# Nanobody replacements against an antibiotic biosynthesis monooxygenase

The target is an antibiotic biosynthesis monooxygenase from Pseudomonadota: MLNDVAKAHTVVAILQAAEGKEEALKQALIEVIEPSRKEKQCIEYKLHQDKNNPGQFILYENWQSAEGHVEQFKKPYITALAEQLKELLAKPYQVFFATELP

The starting nanobody, numbered sequentially like the target rather than by an antibody scheme: EVQLVESGGGLVEAGGSLRLSCVASGLDLAEFSLAWFRQVPGQEREFVSHITVLFGLEYYADSVKGRFTISRDNAKNAMYLQMNELKPDDTAVYYCAAWPGSRGFGQPPDVENFWGQGTQVTVSS

In silico complex, binder last:
């Protein structure tokens, strides 16, 4: 029974590539998957492509805590991604923070 | 017990500069999107600038691009707006706003959000 431990901090991010930037955004997001999975606080980190909108990408992440997730954003590989995103997105990305329901 | 408190407003001559601060208590801004809005009495609240949660991507209203710079300092639990080349049309009460995660900007969020009480900026000609 795992309902007695602190629930994972779930993050869902949705990113839409600017026109003509679909492959560049895809590759930029792929490059952070393995480093993200190696973070001590990362439970899982999965990238998905929207089947009906191939320029839209979805990150599904679970972290041991919100603080652990925030620490990722101090890492050089994430600050590099942030710089790339300035020119890759059609619109501001969306981020949802969630708790799993039993 | 959540509060956002703006400061740094005042009277300044056209062409001058001001730096606004928004300091939070009762919440940790690290997982919040942050924005500045402004309002002239009798008019609708106007978007000024937004800095996204996590990646810190910056967005600006066309009327302030190149003159205003938004930033955040999570260690101080604060957001800032550096306002340069101020014009009389920038006169307004400036409000900071925060909401969890990130949503489409320019729309009222459908989640709990927080607002400061405002700080007056007056730009004289």
């Amino acid at each position: 029974m795992l309902n007695d431990v602190a629930k994972a901090h779930t993050v869902v991010a949705i990113l839409q590539a600017a026109e003509g930037k679909e492959e560049a955004l895809k590759q930029a997001l792929i490059e952070v998957i393995e480093p993200s999975r190696k973070e001590k606080q990362c439970i899982e980190y999965k990238l998905h492509q929207d089947k009906n909108n191939p320029g839209q990408f979805i990150l599904y992440e679970n972290w041991q805590s919100a603080e652990g997730h925030v620490e990722q954003f101090k890492k050089p590989y994430i600050t590099a991604l942030a710089e790339q995103l300035k020119e890759l997105l059609a619109k501001p990305y969306q981020v949802f923070f969630a708790t799993e329901l039993p | 017990e959540v509060q956002l408190v703006e400061s740094g407003g005042g009277l300044v001559e056209a062409g001058g500069s001001l730096r606004l601060s928004c300091v939070a208590s009762g919440l940790d801004l690290a997982e919040f999107s942050l924005a500045w809005f402004r309002q002239v009495p009798g008019q609708e609240r106007e978007f000024v600038s937004h800095i996204t949660v996590l990646f810190g991507l910056e967005y600006y209203a066309d009327s302030v691009k190149g003159r205003f710079t938004i930033s955040r300092d999570n260690a101080k639990n604060a957001m800032y707006l550096q306002m340069n080349e101020l014009k009389p049309d920038d006169t307004a009460v400036y409000y900071c706003a925060a909401w969890p995660g990130s949503r489409g900007f320019g729309q009222p969020p459908d989640v709990e959000n927080f607002w400061g009480q405002g700080t007056q900026v007056t730009v004289s000609s």

All structures and binding effects here are computed, not measured.

## The CDR loops against the target's helices and strand

Q: Does Glu31Tyr + Leu54Gly + Gly101Pro weaken the interaction between the starting binder and the target?

A: No, the interaction is predicted to tighten, and this design becomes the parent. In CDR1, Glu31 only grazes target Ala66, Val70 and Phe97, whereas tyrosine lays its ring against these nonpolar residues. In CDR3, Pro101 turns a faint contact into packing against target Val95 and Phe97, with a backbone hydrogen bond to Val95. In CDR2, Gly54 gives up the leucine's packing against target His69, Phe73, Val95 and Phe97. The gains probably outweigh that loss, though no single replacement can be credited.

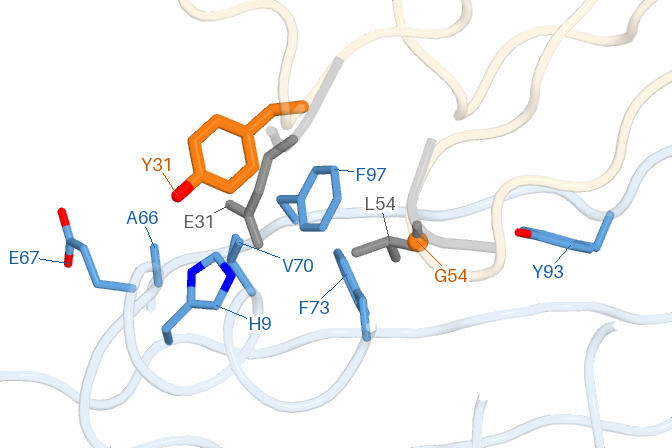
Glu31Tyr and Leu54Gly near target Ala66, Val70, Phe73 and Phe97, with old side chains in gray, new ones in orange and target residues in blue. These views use one predicted model apiece and draw its polar contacts as dashes; a bond that most other predictions lack is treated as absent in the text.

Q: Can I order Tyr31His + Leu57Met + Ser102Gln without worrying about losing binding?

A: No, predicted binding drops sharply, and no reliable complex emerges. In the parent, Leu57 of CDR2 rests against target Ala82, Leu85 and Tyr93. Ser102 of CDR3 hydrogen-bonds through its backbone to target Gln94 and Val95 and touches Phe96. A longer side chain could disturb that close approach, and histidine offers less nonpolar surface than Tyr31.

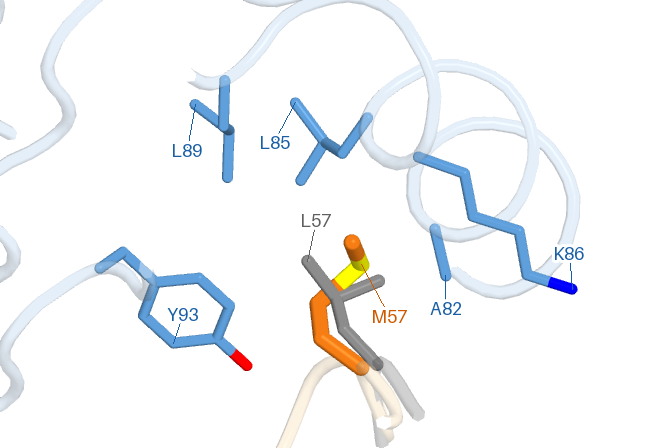
Leu57Met beside target Ala82, Leu85 and Tyr93.

Q: True or false: Pro101Trp + Ser102Leu strengthens binding to the target.

A: False; binding is predicted to be much weaker, with no dependable pose. Both parent residues pair their backbones with target Val95, in a strand. Added hydrophobic bulk may not fit where the two main chains come so close.

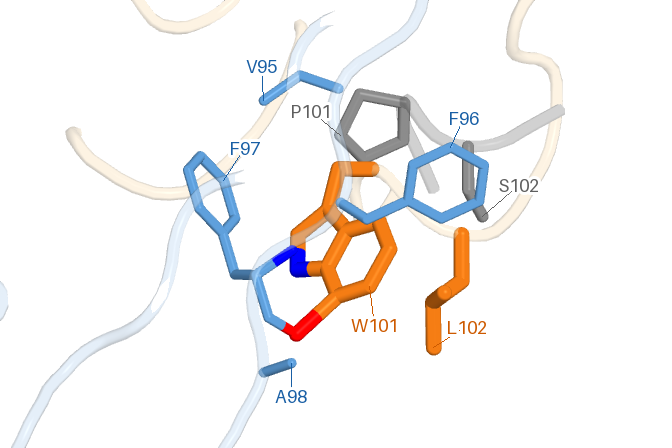
Pro101Trp and Ser102Leu along target Val95, Phe96 and Phe97.

Q: I need a binder at least as good as the parent. Does Ala30Val + Phe55Leu clear that bar?

A: Yes, it is predicted to surpass the parent, and it takes over that role. Ala30 in CDR1 has no consistent contact in the parent, while the larger valine reaches target Val70 and Phe73. In CDR2, Leu55 loses the phenylalanine's contacts with target Ile78 and Leu85 but keeps Leu81, Tyr93 and the backbone hydrogen bond to Tyr93. The valine's new hydrophobic packing is a plausible source of the gain, but it is not tested alone.

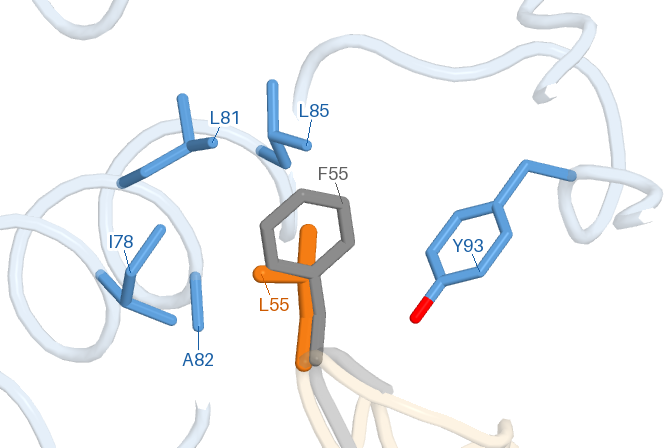
Phe55Leu among target Ile78, Leu81, Leu85 and Tyr93.

## The surface from target Val70 to Phe97

Q: Does Gly54Asp + Ser102Lys weaken the interaction?

A: Yes, the predicted interaction is far weaker. Where Gly54 makes only light contact, aspartate presses against target Phe73 and Tyr93 and hydrogen-bonds to the latter. Lys102, however, loses the serine's backbone bonds and merely brushes target Gln94, Val95 and Phe96. Binder Tyr31 also leaves target Phe97, His50 leaves target Pro92, and Val53 loses its bond to target Tyr93. The new hydrogen bond apparently cannot offset this wider loosening.

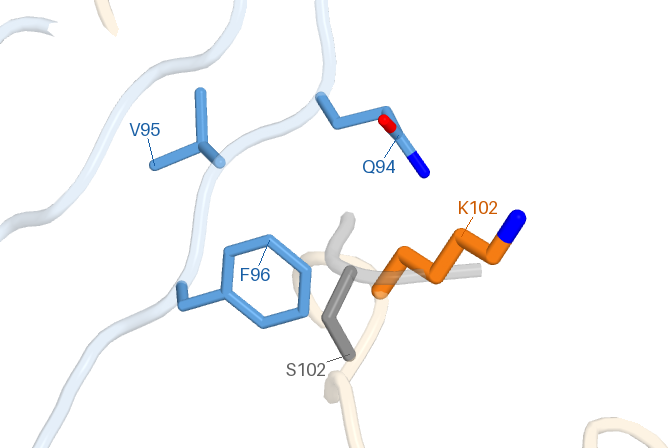
Ser102Lys beside target Gln94, Val95 and Phe96.

Q: Can I order Leu55Tyr + Tyr59Met + Pro101Val and expect to keep binding?

A: No, binding likely drops steeply, as the prediction finds no convincing pose. Phenylalanine is accommodated at binder position 55, so tyrosine's polar hydroxyl is more suspect than its ring in the greasy site by target Leu81. The design also removes the Tyr59 ring from target Pro92 in CDR2's contact area, and the rigid Pro101 from target Val95 and Phe97. Any of these could be responsible.

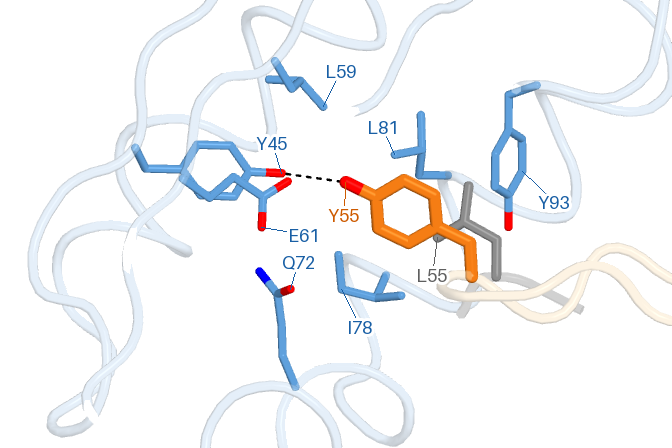
Leu55Tyr near target Ile78, Leu81 and Tyr93.

Q: True or false: Tyr31Lys + Phe105Gln strengthens binding.

A: False; predicted binding gets much weaker, and the binder cannot be placed reliably. Tyr31 covers target Ala66, Val70 and Phe97, and Phe105 in CDR3 lies against target Pro92. Flexible polar side chains are probably poor substitutes for rings on these nonpolar surfaces.

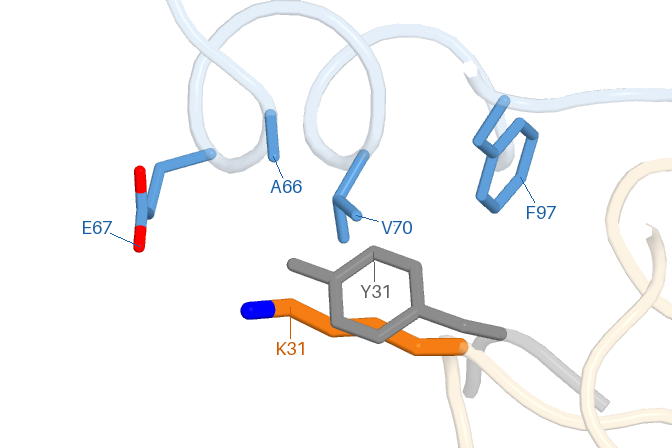
Tyr31Lys near target Ala66, Glu67, Val70 and Phe97.

Q: I need to match the parent at least. Does Val30Thr + Phe32Tyr + Arg103Ile clear that bar?

A: Yes, it roughly matches the parent in the prediction, but is not carried forward. Threonine, shaped like valine but more polar, keeps target Val70 and loses Phe73. Neither ring at CDR1 position 32 engages the target consistently, and both residues at CDR3 position 103 only skim target Gln94. These last two positions seem tolerant because they contribute little contact.

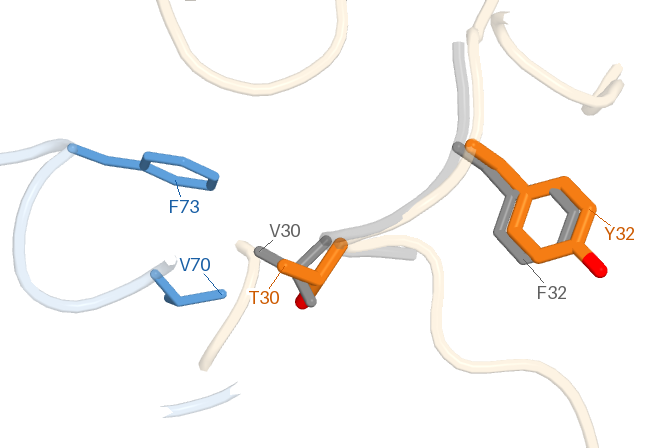
Val30Thr and Phe32Tyr, with target Val70 and Phe73.

## Around target Pro92, Tyr93 and the adjoining strand

Q: Does Thr52Val + Leu55Asn + Phe105Ile weaken the interaction?

A: Yes, it is predicted to weaken greatly, leaving no trustworthy pose. Thr52 in CDR2 touches and hydrogen-bonds to target Tyr93, and valine lacks its hydroxyl. Asn55 would bring a polar amide toward target Leu81, while Ile105 removes a ring from target Pro92. Each is a plausible cost.

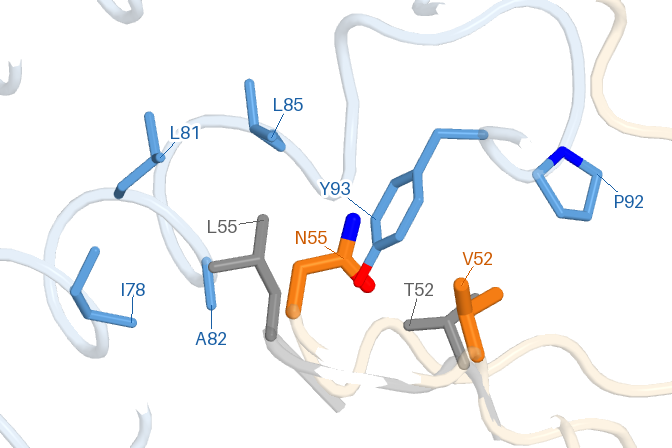
Leu55Asn and Thr52Val, laid onto the parent's pose, near target Leu81, Pro92 and Tyr93.

Q: Can I order Gly54Phe + Gly56Ile + Ser102Val without risking binding?

A: No, expect a large loss; the binder finds no settled position in the prediction. Both CDR2 glycines lie lightly against target Tyr93, with Gly54 also near Phe73. Position 54 holds leucine in the starting design, so bulk there is not ruled out. Enlarging both glycines may distort the loop, however, and branched Val102 may hinder pairing with target Val95.

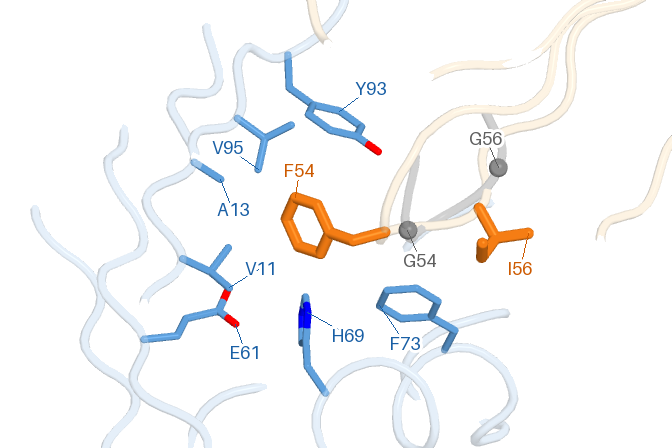
Gly54Phe and Gly56Ile near target His69, Phe73, Tyr93 and Val95.

Q: True or false: Leu57Thr + Ser102Asp strengthens binding.

A: False; modelled binding is far weaker, without a credible complex. Threonine is shorter and more polar than the leucine that meets target Ala82 and Tyr93. Aspartate would put a charge beside target Phe96, where the serine pairs with the strand. Either could undermine the interface.

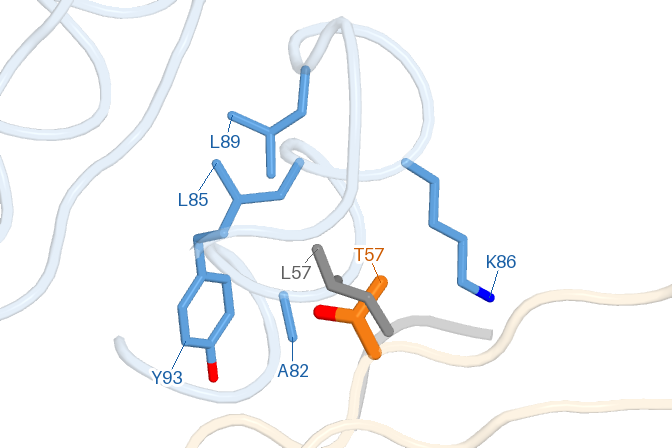
Leu57Thr beside target Ala82, Leu85 and Tyr93.

Q: I need something no worse than the parent. Does Leu55Lys + Tyr59Pro + Ser102Gly qualify?

A: No, it is predicted to fall far short, and its placement is uncertain. Lysine brings a charge to the nonpolar site by target Leu81 and Tyr93. Proline removes the ring that meets target Pro92 and may distort the binder's backbone. Gly102 cannot crowd the target, so if it contributes, extra flexibility or lost contact with target Phe96 is a likelier cause.

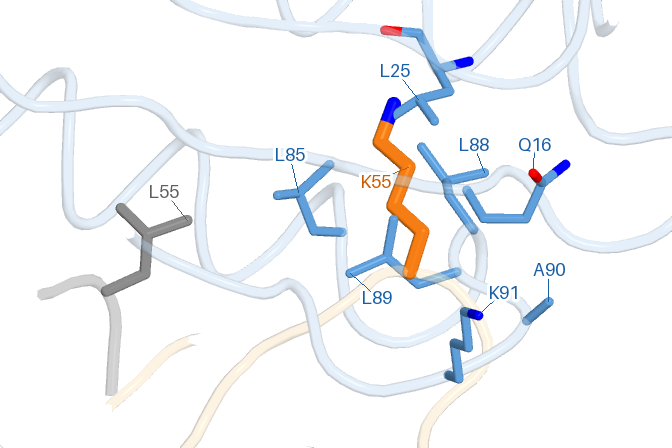
Leu55Lys, laid onto the parent's pose, with target Leu85, Leu88 and Leu89.

Q: Does Ser102Pro + Phe105Gln weaken the interaction?

A: Yes, it weakens the predicted interaction severely. Gln105 still meets target Pro92, as phenylalanine does, and Pro102 still touches target Phe96. But the serine's backbone bonds to target Gln94 and Val95 vanish, as do the Pro101 bond to Val95 and the His50 contact with target Pro92. Proline has no backbone NH to donate, which suggests that broken strand pairing is the main cost.

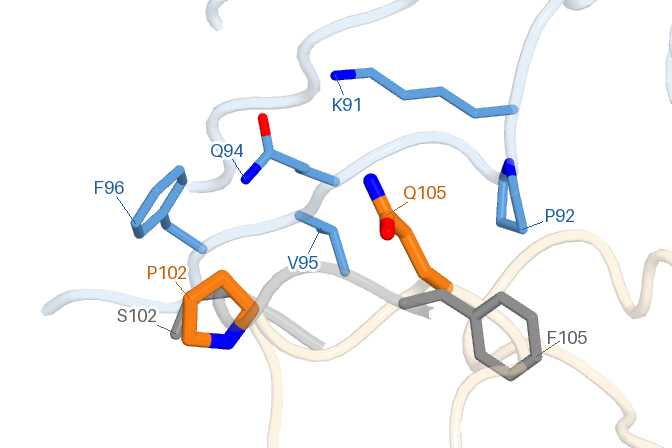
Ser102Pro and Phe105Gln along target Pro92, Gln94, Val95 and Phe96.

## The flanks at target Phe73, Leu85 and Lys91

Q: Can I order Val30Asp + Arg103Lys + Gly104Arg without worrying about binding?

A: No, binding is expected to fall heavily, and no firm pose is found. Asp30 would set a charge against target Val70 and Phe73, where valine fits and neutral threonine is tolerated. Arg103 and Gly104 in CDR3 only graze target Gln94. Lys103 preserves the charge, but Arg104 adds a positive one that target Lys91 may repel.

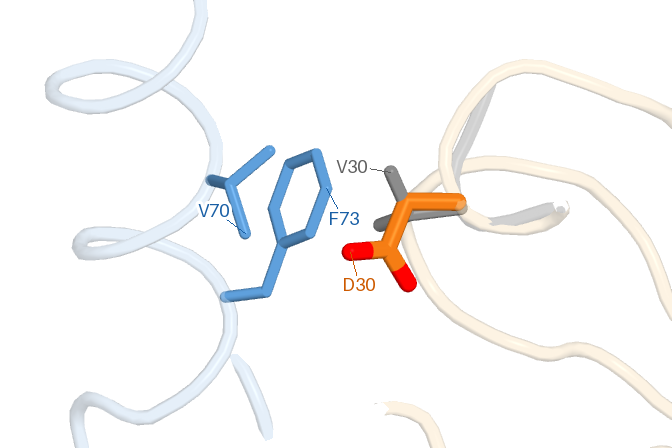
Val30Asp facing target Val70 and Phe73.

Q: True or false: Val53Met + Arg103Ile + Gly104Asp strengthens binding.

A: True, predicted binding improves, making this the new parent. In CDR2, the longer Met53 keeps the valine's contact with target Phe97 and backbone bond to Tyr93, and extends to Phe73 and Val95. Asp104 forms a salt bridge with target Lys91 and rests against Gln94, which glycine scarcely reaches. Ile103, like the arginine, hardly meets Gln94. The gain probably comes from Met53, Asp104 or both.

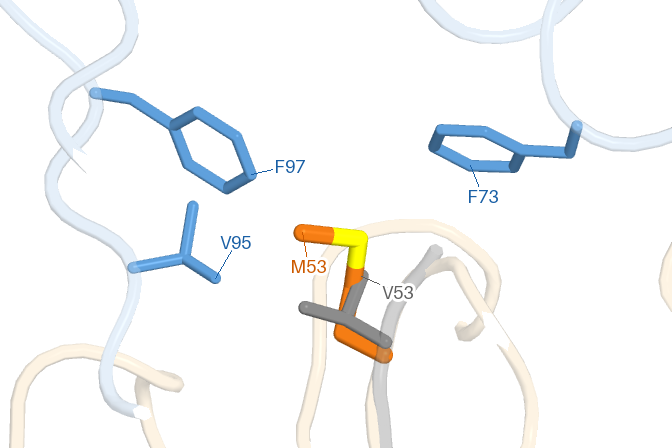
Val53Met among target Phe73, Val95 and Phe97.

Q: I need a binder at least as good as this parent. Does Gly106Glu + Asp110Glu clear that bar?

A: Yes, it is predicted to be about equal, so the parent stays. Neither original CDR3 residue has a lasting target contact. Glu110 still has none, while Glu106 reaches target Lys91 and forms a salt bridge. That may add little because the parent's Asp104 already pairs with this lysine.

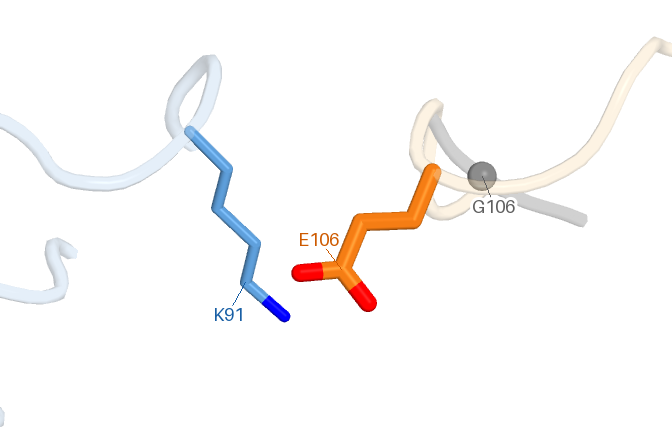
Gly106Glu beside target Lys91.

Q: Does Gly54Asp + Leu57Arg weaken the interaction?

A: Yes, predicted binding is far weaker, with no reliable arrangement of the two proteins. Leu57 lies against target Ala82, Leu85 and Tyr93, a nonpolar patch that probably suits arginine poorly. Asp54 replaces a lightly contacting glycine near target Phe73 and Tyr93. It can hydrogen-bond to Tyr93, as seen earlier, but both designs containing it fare badly, so burying its charge may also be costly.

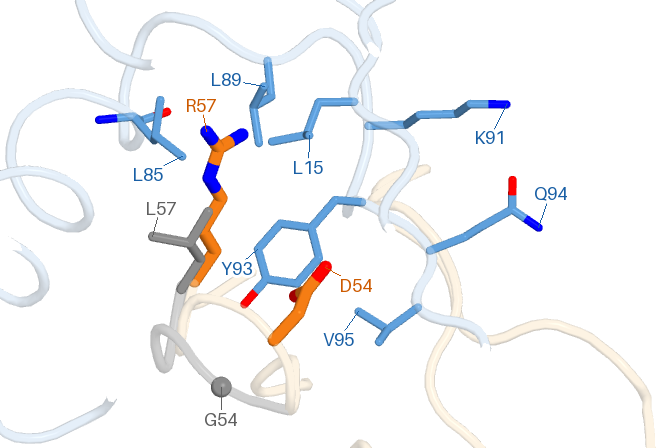
Leu57Arg and Gly54Asp, laid onto the parent's pose, near target Leu85, Leu89, Tyr93 and Val95.

## What this target wants from a binder

The best design carries Ala30Val + Glu31Tyr + Val53Met + Leu54Gly + Phe55Leu + Gly101Pro + Arg103Ile + Gly104Asp. It is predicted to bind far better than the starting design, with a confidently modelled interface.

Its sequence is: EVQLVESGGGLVEAGGSLRLSCVASGLDLVYFSLAWFRQVPGQEREFVSHITMGLGLEYYADSVKGRFTISRDNAKNAMYLQMNELKPDDTAVYYCAAWPPSIDFGQPPDVENFWGQGTQVTVSS

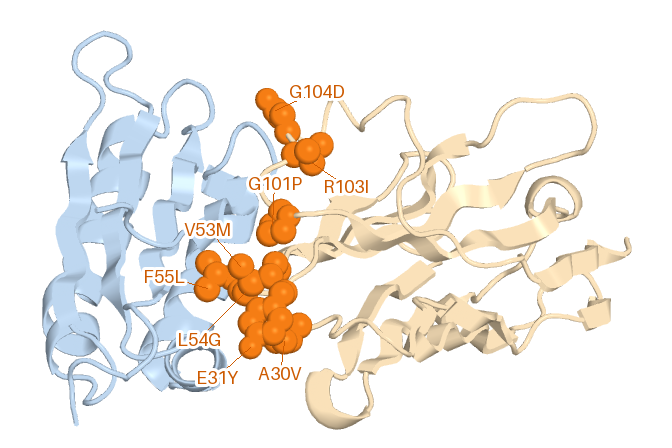
The final complex, with the target in pale blue, the binder in pale orange and side chains that differ from the start as orange spheres.

The predictions favor backbone pairing with target Val95, supplied by binder Pro101 and Ser102. Every design that replaces Ser102 fares much worse, although each carries other replacements too.

Around that pairing, they favor hydrophobic coverage. Binder Val30, Tyr31 and Met53 together cover target Ala66, Val70, Phe73, Val95 and Phe97. Binder Leu55 and Leu57 cover target Leu81, Ala82, Leu85 and Tyr93, while the rings of His50, Tyr59 and Phe105 meet target Pro92. Target Tyr93 also takes hydrogen bonds from binder Thr52 and the backbone at positions 53 and 55.

At the rim, the predictions favor an acidic partner for target Lys91, such as Asp104, with no evident benefit from a second. Binder positions 32, 103 and 110 appear tolerant. The patterns to avoid, all inferred from combined replacements, are charges at positions 30, 31 and 54, polar or charged side chains at 55 and 57, a positive charge at 104, and disturbance of Pro101 and Ser102.